# Reviewing a minibinder against a DUF4426 domain-containing protein

The target is a DUF4426 domain-containing protein from Gammaproteobacteria.

Target sequence: MNFAYRVFSAISLGLLLCFSAASQAQETPPVTATSKQFGNDTVHFSVLNTSFLTPQVARSYGIVRGKNKFLINVSVRRQSGPDNIALRATINGTQSDLIHRTPLDFREVIEQDAVYYIAEFAISNDERRDFRLQVNVDDKPSYDVQFIKMLYVDK

Starting binder sequence: DGLDFRLDGFPPLDLINSWEKQIEALMKSMAKNPKLEKLRKKALKKAKKQFNKSRKDLAKAKTEREKFKVVSKAIKIFDKAAKDFEKLVAKNQ

The two are predicted to dock like this:
Amino acid sequence: MNFAYRVFSAISLGLLLCFSAASQAQETPPVTATSKQFGNDTVHFSVLNTSFLTPQVARSYGIVRGKNKFLINVSVRRQSGPDNIALRATINGTQSDLIHRTPLDFREVIEQDAVYYIAEFAISNDERRDFRLQVNVDDKPSYDVQFIKMLYVDK
Amino acid sequence: DGLDFRLDGFPPLDLINSWEKQIEALMKSMAKNPKLEKLRKKALKKAKKQFNKSRKDLAKAKTEREKFKVVSKAIKIFDKAAKDFEKLVAKNQ
């Protein structure tokens, strides 16, 4: 209860900065979002400072830990009756610091019952970053996801 | 085994809890014989006490920057505990 409320409170601060005009199809993304649902499919996304990976985890995923180095992790899951299954996808994405928009180079990671996509990037200072993803599964139209994160450099 | 990348946003408390579970698993993997079991238990008790302090510090943090600093210190507890235990294992072989 208080834990969930504290998490919402911290995330809600970023939401206030994202207010925009009412007439958008490309609406202001909620800063607190960690997933977006498209029918029975859910796109999950997270951003992590690579220095927060343990050495063993970083090694097993081929990630070099760095103070200013981050990863974005994307997965797609489908609810099919009682079953929730991982989907393979094509992910095209960018991240932006308000001036330049840079492509994200995603690679697939397959584990027993999980499939997810990792891209690594760096920042120079504490920054707000805008992420935009186009996720394609099957022959369906692209799932478009936008979100903002406040990122901190580990010093 | 590894970090579950499906943890959304990696809330600070969930990160600390996950690292405590990972250090326990790591120490078990390195201390496979009974001679090392006492050393493992002592090292793990020290690490758990340090993670408990991290959780207390997290509860006192008022800003996102303060929470980030607590998390940054907490992963260093993991790194040091792993290195120190590796040295103990090597010394006692």
């Amino acid at each position: 209860m208080n834990f969930a409320y504290r998490v919402f409170s911290a995330i809600s601060l970023g939401l206030l900065l994202c207010f925009s005009a009412a007439s958008q199809a490309q609406e202001t993304p909620p800063v607190t979002a960690t997933s977006k649902q498209f029918g029975n499919d859910t796109v999950h996304f997270s951003v992590l400072n690579t220095s927060f990976l343990t050495p063993q985890v970083a090694r097993s995923y081929g990630i070099v830990r760095g103070k200013n180095k981050f990863l974005i992790n994307v997965s797609v899951r489908r609810q099919s009756g009682p079953d929730n299954i991982a989907l393979r996808a094509t992910i095209n994405g960018t991240q932006s610091d308000l001036i330049h928009r840079t492509p994200l180079d995603f690679r697939e990671v397959i584990e027993q019952d999980a499939v997810y996509y990792i891209a690594e990037f760096a920042i120079s200072n504490d920054e707000r970053r805008d992420f935009r993803l186009q996720v394609n599964v099957d022959d369906k139209p692209s799932y478009d996801v936008q979100f903002i994160k406040m990122l901190y450099v580990d010093k | 085994d590894g970090l579950d990348f499906r943890l959304d946003g990696f809330p600070p408390l969930d990160l600390i809890n996950s690292w405590e579970k990972q250090i326990e698993a790591l120490m078990k993997s390195m201390a496979k014989n009974p001679k090392l079991e006492k050393l493992r238990k002592k090292a793990l008790k020290k690490a758990k006490k340090q993670f408990n302090k991290s959780r207390k510090d997290l509860a006192k943090a008022k800003t996102e920057r303060e929470k980030f600093k607590v998390v940054s210190k907490a992963i260093k507890i993991f790194d040091k505990a792993a290195k120190d235990f590796e040295k103990l294992v090597a010394k006692n072989q």

All structures and binding outcomes here are computational predictions, and none has been measured.

## Helix 3 and the N-terminal loop

The first design carries I75K/F78Y in the binder's helix 3, where Ile75 rests on target Phe52 and Thr54, and Phe78 on target Thr54 and Pro55. From what the model says, the pair likely diminishes binding, so the starting binder remains the current lead. No reliable pose emerges. A charge beside Phe52 may be costly, though neither swap is isolated.

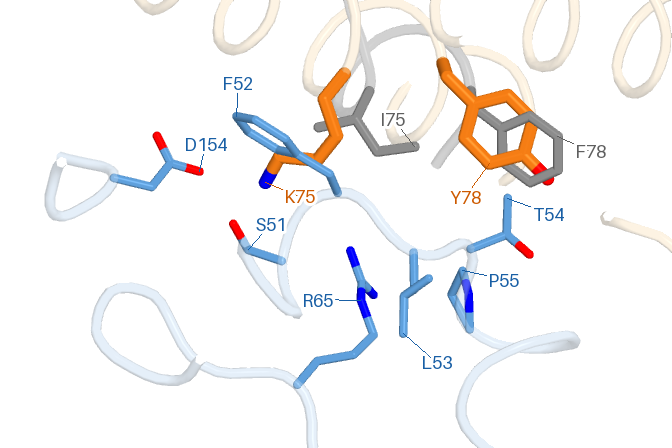
I75K/F78Y near target Phe52, Thr54 and Pro55, with old side chains gray, new ones orange and target residues blue. These views use one predicted model apiece and draw its polar contacts as dashes; only those that persist from model to model count as bonds in the text.

K21E/F68Q changes Lys21, which has no lasting target contact, and Phe68, which nestles among target Phe52, Tyr152, Val153 and Asp154. Under these swaps, predicted affinity moves sharply downward. The new geometry is uncertain, but glutamine probably cannot replace a ring between two aromatic neighbors.

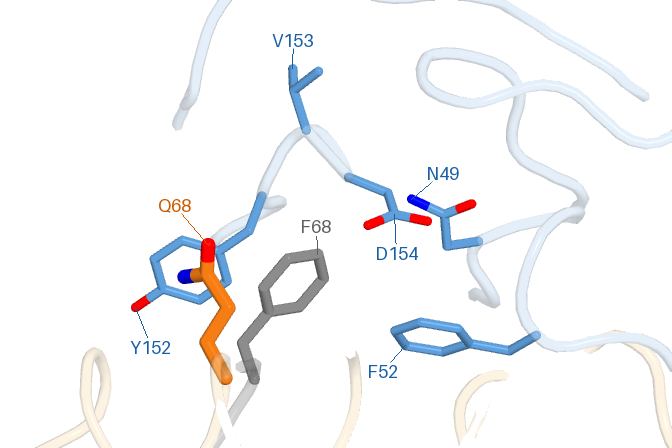
F68Q overlaid on the earlier pose, beside target Phe52 and Tyr152.

F5M/L26F alters loop residue Phe5, which touches target Leu71, Asn73, Tyr116 and Ile118, and helix 1 residue Leu26, which touches target Gln56. Carrying both, the binder forms a weaker modelled interaction than the current lead and cannot be placed reliably. Flexible methionine may fill this largely hydrophobic patch less well than a ring.

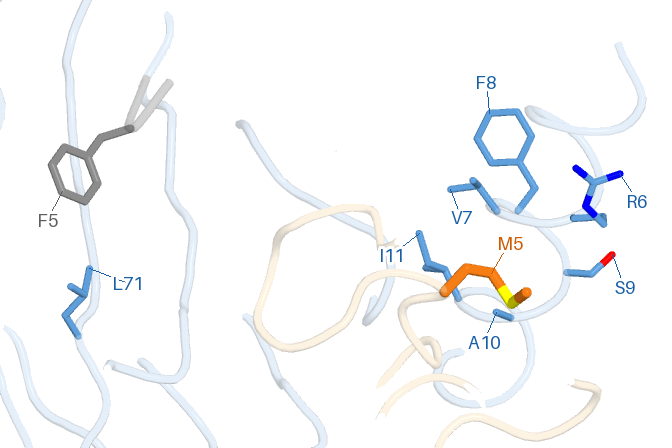
F5M overlaid on the earlier pose, with target Phe8, Ile11 and Leu71.

R6Q/F10L replaces loop residues Arg6, close to the like-charged target Arg77, and Phe10, which has no stable partner. Binding holds about steady, per model, and the swaps are not kept. The binder shifts and Gln6 grazes target Leu13. Any relief from repulsion may be offset by lost contacts with target Leu71, Thr34 and Asp154.

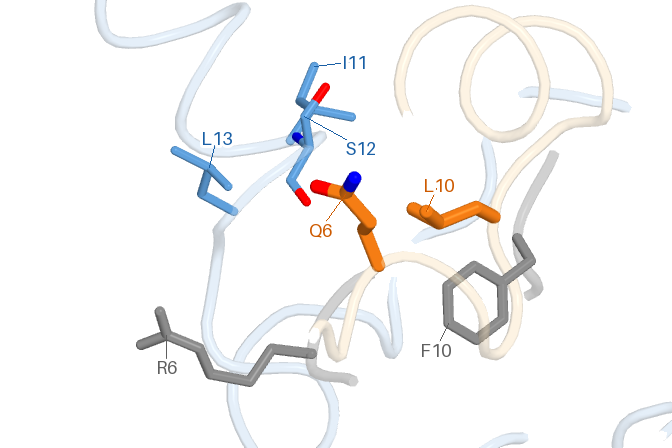
R6Q/F10L near target Leu13, with the old binder overlaid on the new pose.

F5E/D14Q takes Phe5 off its patch around target Leu71 and Ile118 and changes Asp14, which lacks a regular contact. With this pair, the predicted complex seems more loosely bound. Its pose is unresolved, but a carboxylate is probably ill suited to those nonpolar side chains.

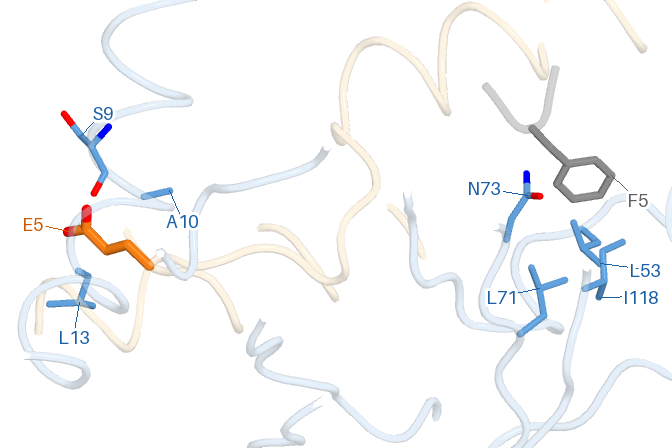
F5E overlaid on the earlier pose, with target Leu71, Asn73 and Ile118.

R6W/L15I changes Arg6, near target Arg77, and Leu15, which brushes target Leu48 and Phe52. The change greatly decreases the binder's computed affinity. No dependable structure explains why, although removing the like charge is evidently no guarantee of a gain.

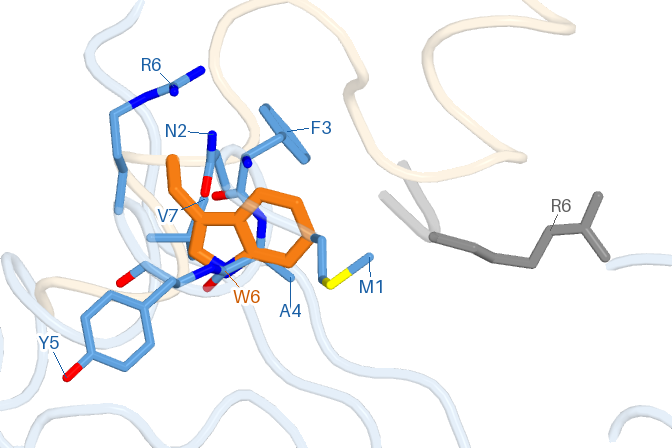
R6W overlaid on the earlier pose, with target Met1 through Val7.

## Helix contacts around target Phe52 and Tyr152

W19Y/R65K involves two helices. Binder Trp19 lies against target Phe52 and hydrogen bonds to its backbone. Binder Arg65 forms a salt bridge with target Asp126 and touches Tyr152, but sits near the positive target Lys155. The model indicates that the pair likely enhances binding greatly, and it becomes the current lead.

Tyr19 keeps the hydrogen bond and leans on target Thr54, while Lys65 keeps both partners without the close approach to Lys155. The pose shifts, bringing binder Arg6 to target Asp113 and binder Phe10 onto target Ser46 and Leu71. Reduced repulsion and a better seated loop may both contribute, and neither swap can take sole credit.

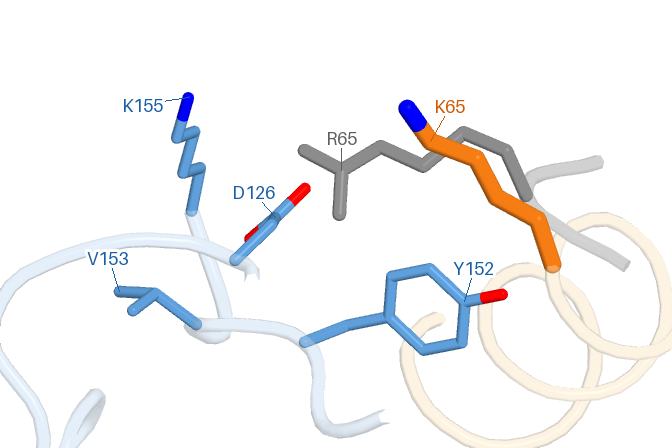
R65K with target Asp126, Tyr152 and Lys155.

On that background, L3Q/I75R changes Leu3, now without a steady partner, and Ile75, on target Phe52 and Thr54. Expected affinity moves downward. Arg75 still touches Phe52 and hydrogen bonds to the target Ser51 backbone, but it approaches target Arg65, whose salt bridge with binder Asp79 disappears. Charge repulsion is a plausible cause.

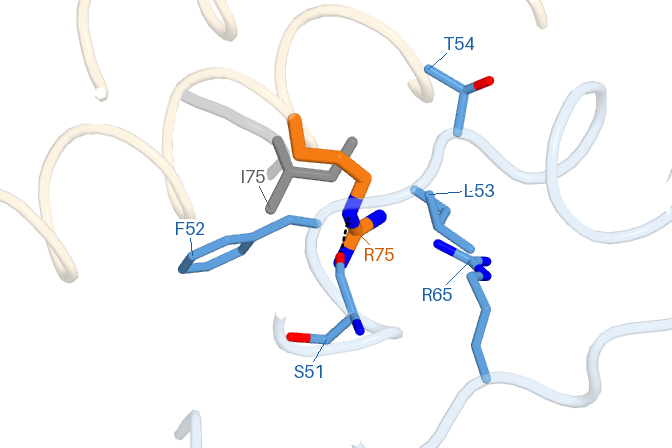
I75R with target Ser51, Phe52 and Arg65.

## The loop on the target's strands, and the helical face

D8W/F10A replaces Asp8, hydrogen bonded to target His44, and Phe10, which now covers target Ser46, Val47, Leu48, Leu71 and Asn73. The modelled interaction is weaker than that of the current lead. Trp8 finds target Asn73 and Tyr116, but Ala10 holds nothing and the salt bridge to target Asp113 breaks. Alanine is probably too small to span these strands.

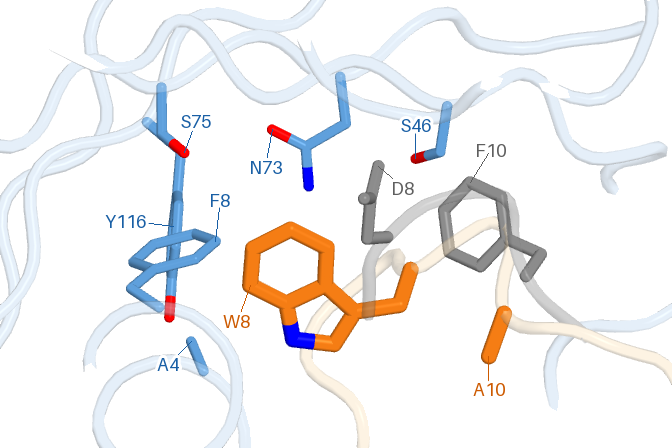
D8W/F10A near target Ser46, Asn73 and Tyr116, with the old binder overlaid on the new pose.

F68M/D79T changes Phe68, between target Phe52 and Tyr152, and Asp79, paired with target Arg65. Binding drops steeply, per model, leaving no trustworthy pose. Losing an aromatic ring and a complementary charge together could account for this.

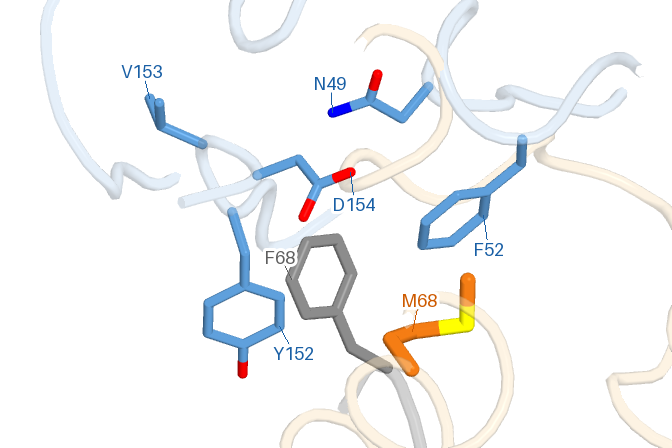
F68M overlaid on the earlier pose, beside target Phe52 and Tyr152.

L3A/F5Y alters the unengaged Leu3 along with Phe5, which now sits among target Leu53, Tyr61, Leu71, Tyr116 and Ile118. The predicted complex seems far more loosely bound. Tyr5 only skims Tyr61, and binder Arg6 and Phe10 lose contacts too. The pocket may not accommodate an added hydroxyl, though L3A could share the blame.

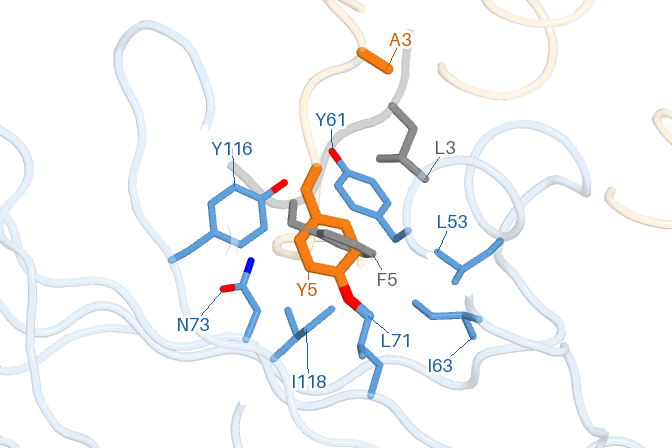
L3A/F5Y with target Leu53, Tyr61, Tyr116 and Ile118.

F5H/E64M changes the same pocket residue and Glu64, which lightly touches target Tyr152. The pair greatly decreases computed affinity. The new contacts are uncertain, but histidine may be too polar for the pocket.

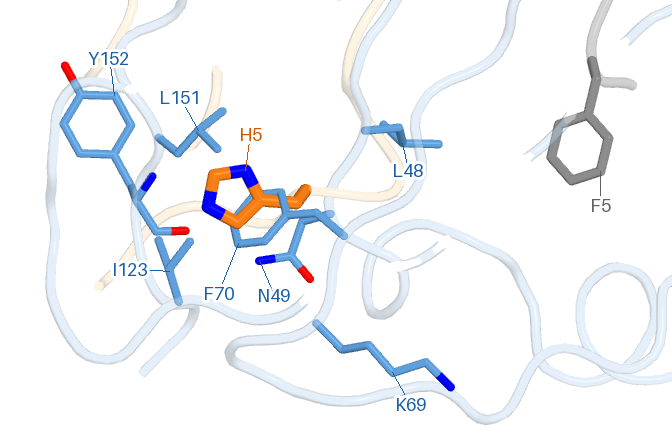
F5H overlaid on the earlier pose, with target Leu48, Phe70 and Tyr152.

F5Y/F78W enlarges Phe5 in its pocket and Phe78, which lies along target Thr54, Pro55 and Gln56. According to the model, this likely diminishes binding substantially. Trp78 retains all three partners, whereas Tyr5 loses its hold and the loop's contacts rearrange. That again suggests the hydroxyl at position 5 is poorly tolerated.

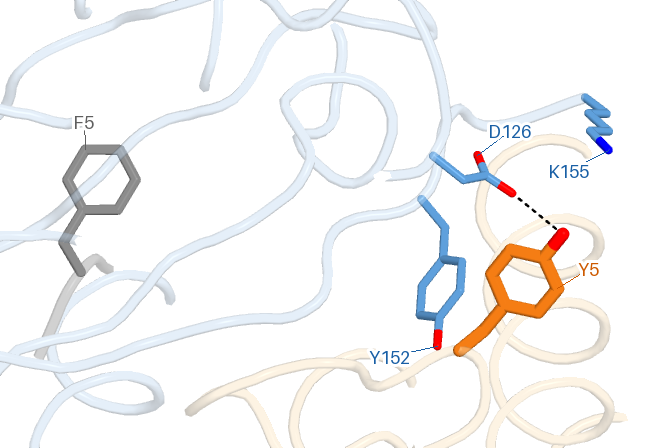
F5Y with target Asp126, Tyr152 and Lys155, the old binder overlaid on the new pose.

R6K/I75A changes Arg6, which pairs with target Asp113 and touches Ala114, and Ile75, on target Phe52 and Thr54. Predicted affinity moves far downward. Lys6 and Ala75 merely graze target Tyr116 and Ser51, respectively, and binder Phe10 loses several strand contacts. Both replacements may be too short to reach the former partners.

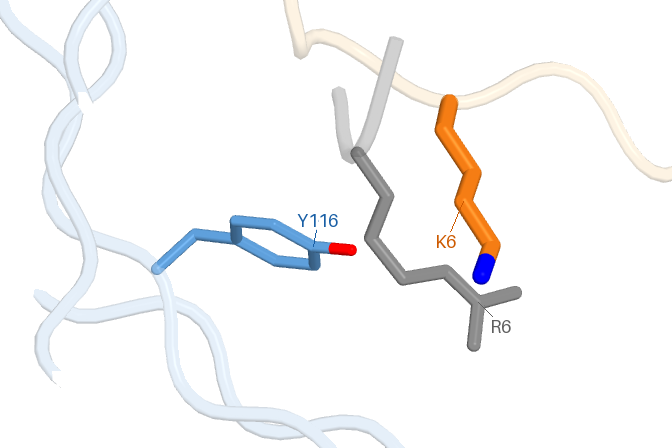
R6K near target Tyr116, with the old binder overlaid on the new pose.

L3A/E64L changes Leu3, with no persistent contact, and Glu64, at the edge of target Tyr152. Carrying these swaps, the binder forms a much weaker modelled interaction than the current lead. It has no reliable pose, and the old contacts do not explain so large a loss.

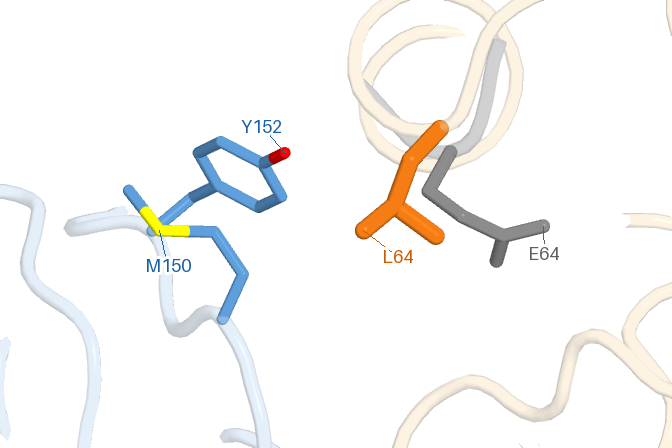
E64L overlaid on the earlier pose, beside target Met150 and Tyr152.

## Around target Thr54, Pro55 and Gln56

Q22N/F78A shortens Gln22, hydrogen bonded to target Thr54, and Phe78, which covers target Thr54 through Gln56. Binding falls sharply, per model. The pose is unresolved, but asparagine may not reach Thr54, and alanine offers little surface to Pro55.

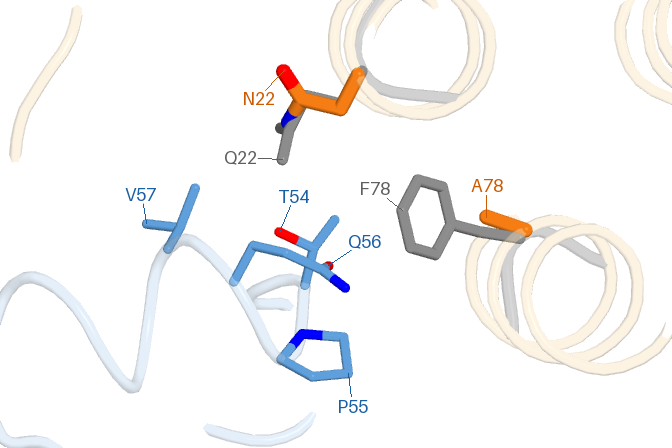
Q22N/F78A overlaid on the earlier pose, with target Thr54, Pro55 and Gln56.

R6Q/I75F replaces Arg6, the partner of target Asp113, and Ile75, against target Phe52 and Thr54. The computed complex seems much more loosely bound. Gln6 makes no lasting contact, and Phe75 leaves Phe52 to lie on target Thr54, Pro55 and Arg65. Binder Phe78 loses contacts and Asp79 loses its salt bridge, suggesting that the larger ring crowds its neighbors.

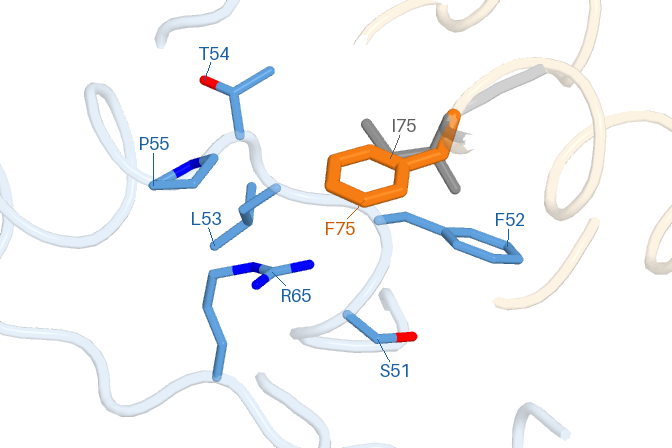
I75F near target Thr54, Pro55 and Arg65, with the old binder overlaid on the new pose.

I23L/F78Y changes Ile23, a helix 1 residue with no steady target partner, and Phe78, along target Thr54 through Gln56. The pair increases predicted affinity and becomes the current lead. Tyr78 stays on Thr54 and Pro55 and hydrogen bonds to Gln56, while binder Leu3 regains target Val57. The new bond probably helps, although Leu23, still off the interface, could act indirectly. This also suggests that the lysine was the liability in I75K/F78Y, though the backgrounds differ.

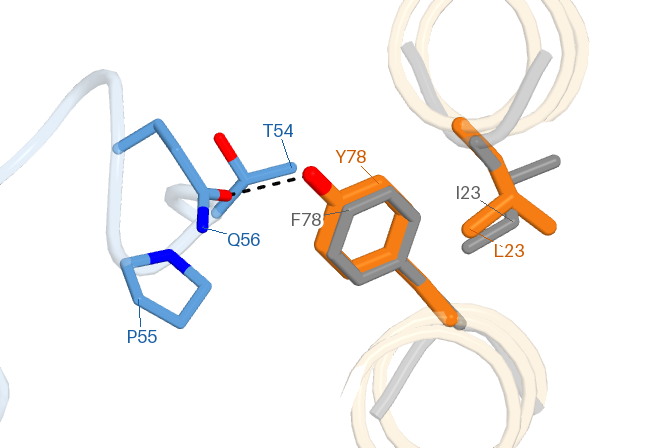
I23L/F78Y with target Thr54, Pro55 and Gln56.

## The interface as a whole

The best design carries W19Y/I23L/R65K/F78Y. It has a confidently modelled interface and is predicted to bind far better than the starting binder.

Final binder sequence: DGLDFRLDGFPPLDLINSYEKQLEALMKSMAKNPKLEKLRKKALKKAKKQFNKSRKDLAKAKTEKEKFKVVSKAIKIYDKAAKDFEKLVAKNQ

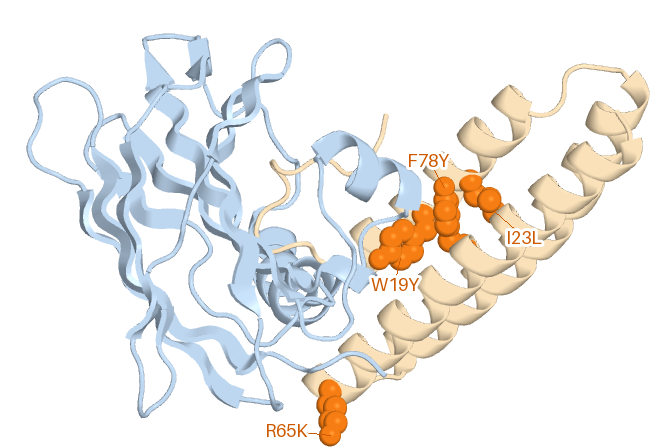
The final complex, with the target pale blue, the binder pale orange and the W19Y/I23L/R65K/F78Y side chains as orange spheres.

Because every design pairs two swaps, preferences at single positions are inferences. In the binder's loop, the predictions favor phenylalanine at position 5 for the pocket formed by target Leu53, Tyr61, Tyr116 and Ile118. They also favor a large hydrophobic side chain at 10 across the strands, arginine at 6 for target Asp113, and aspartate at 8 for target His44.

On the helices, they favor surrounding target Phe52 with Tyr19, Phe68, Val71 and a medium-sized aliphatic residue, Ile75. Binder Gln22 and Tyr78 supply hydrogen bonds to target Thr54 and Gln56, while binder Lys65 and Asp79 complement the charges of target Asp126 and Arg65.

The predictions argue against replacing binder Phe5, even with tyrosine, removing the rings at 68 or 78, or making position 75 charged, tiny or bulky. Binder Leu3 and Glu64 also deserve caution: their contacts are slight, yet every design that changes either is predicted to bind less well.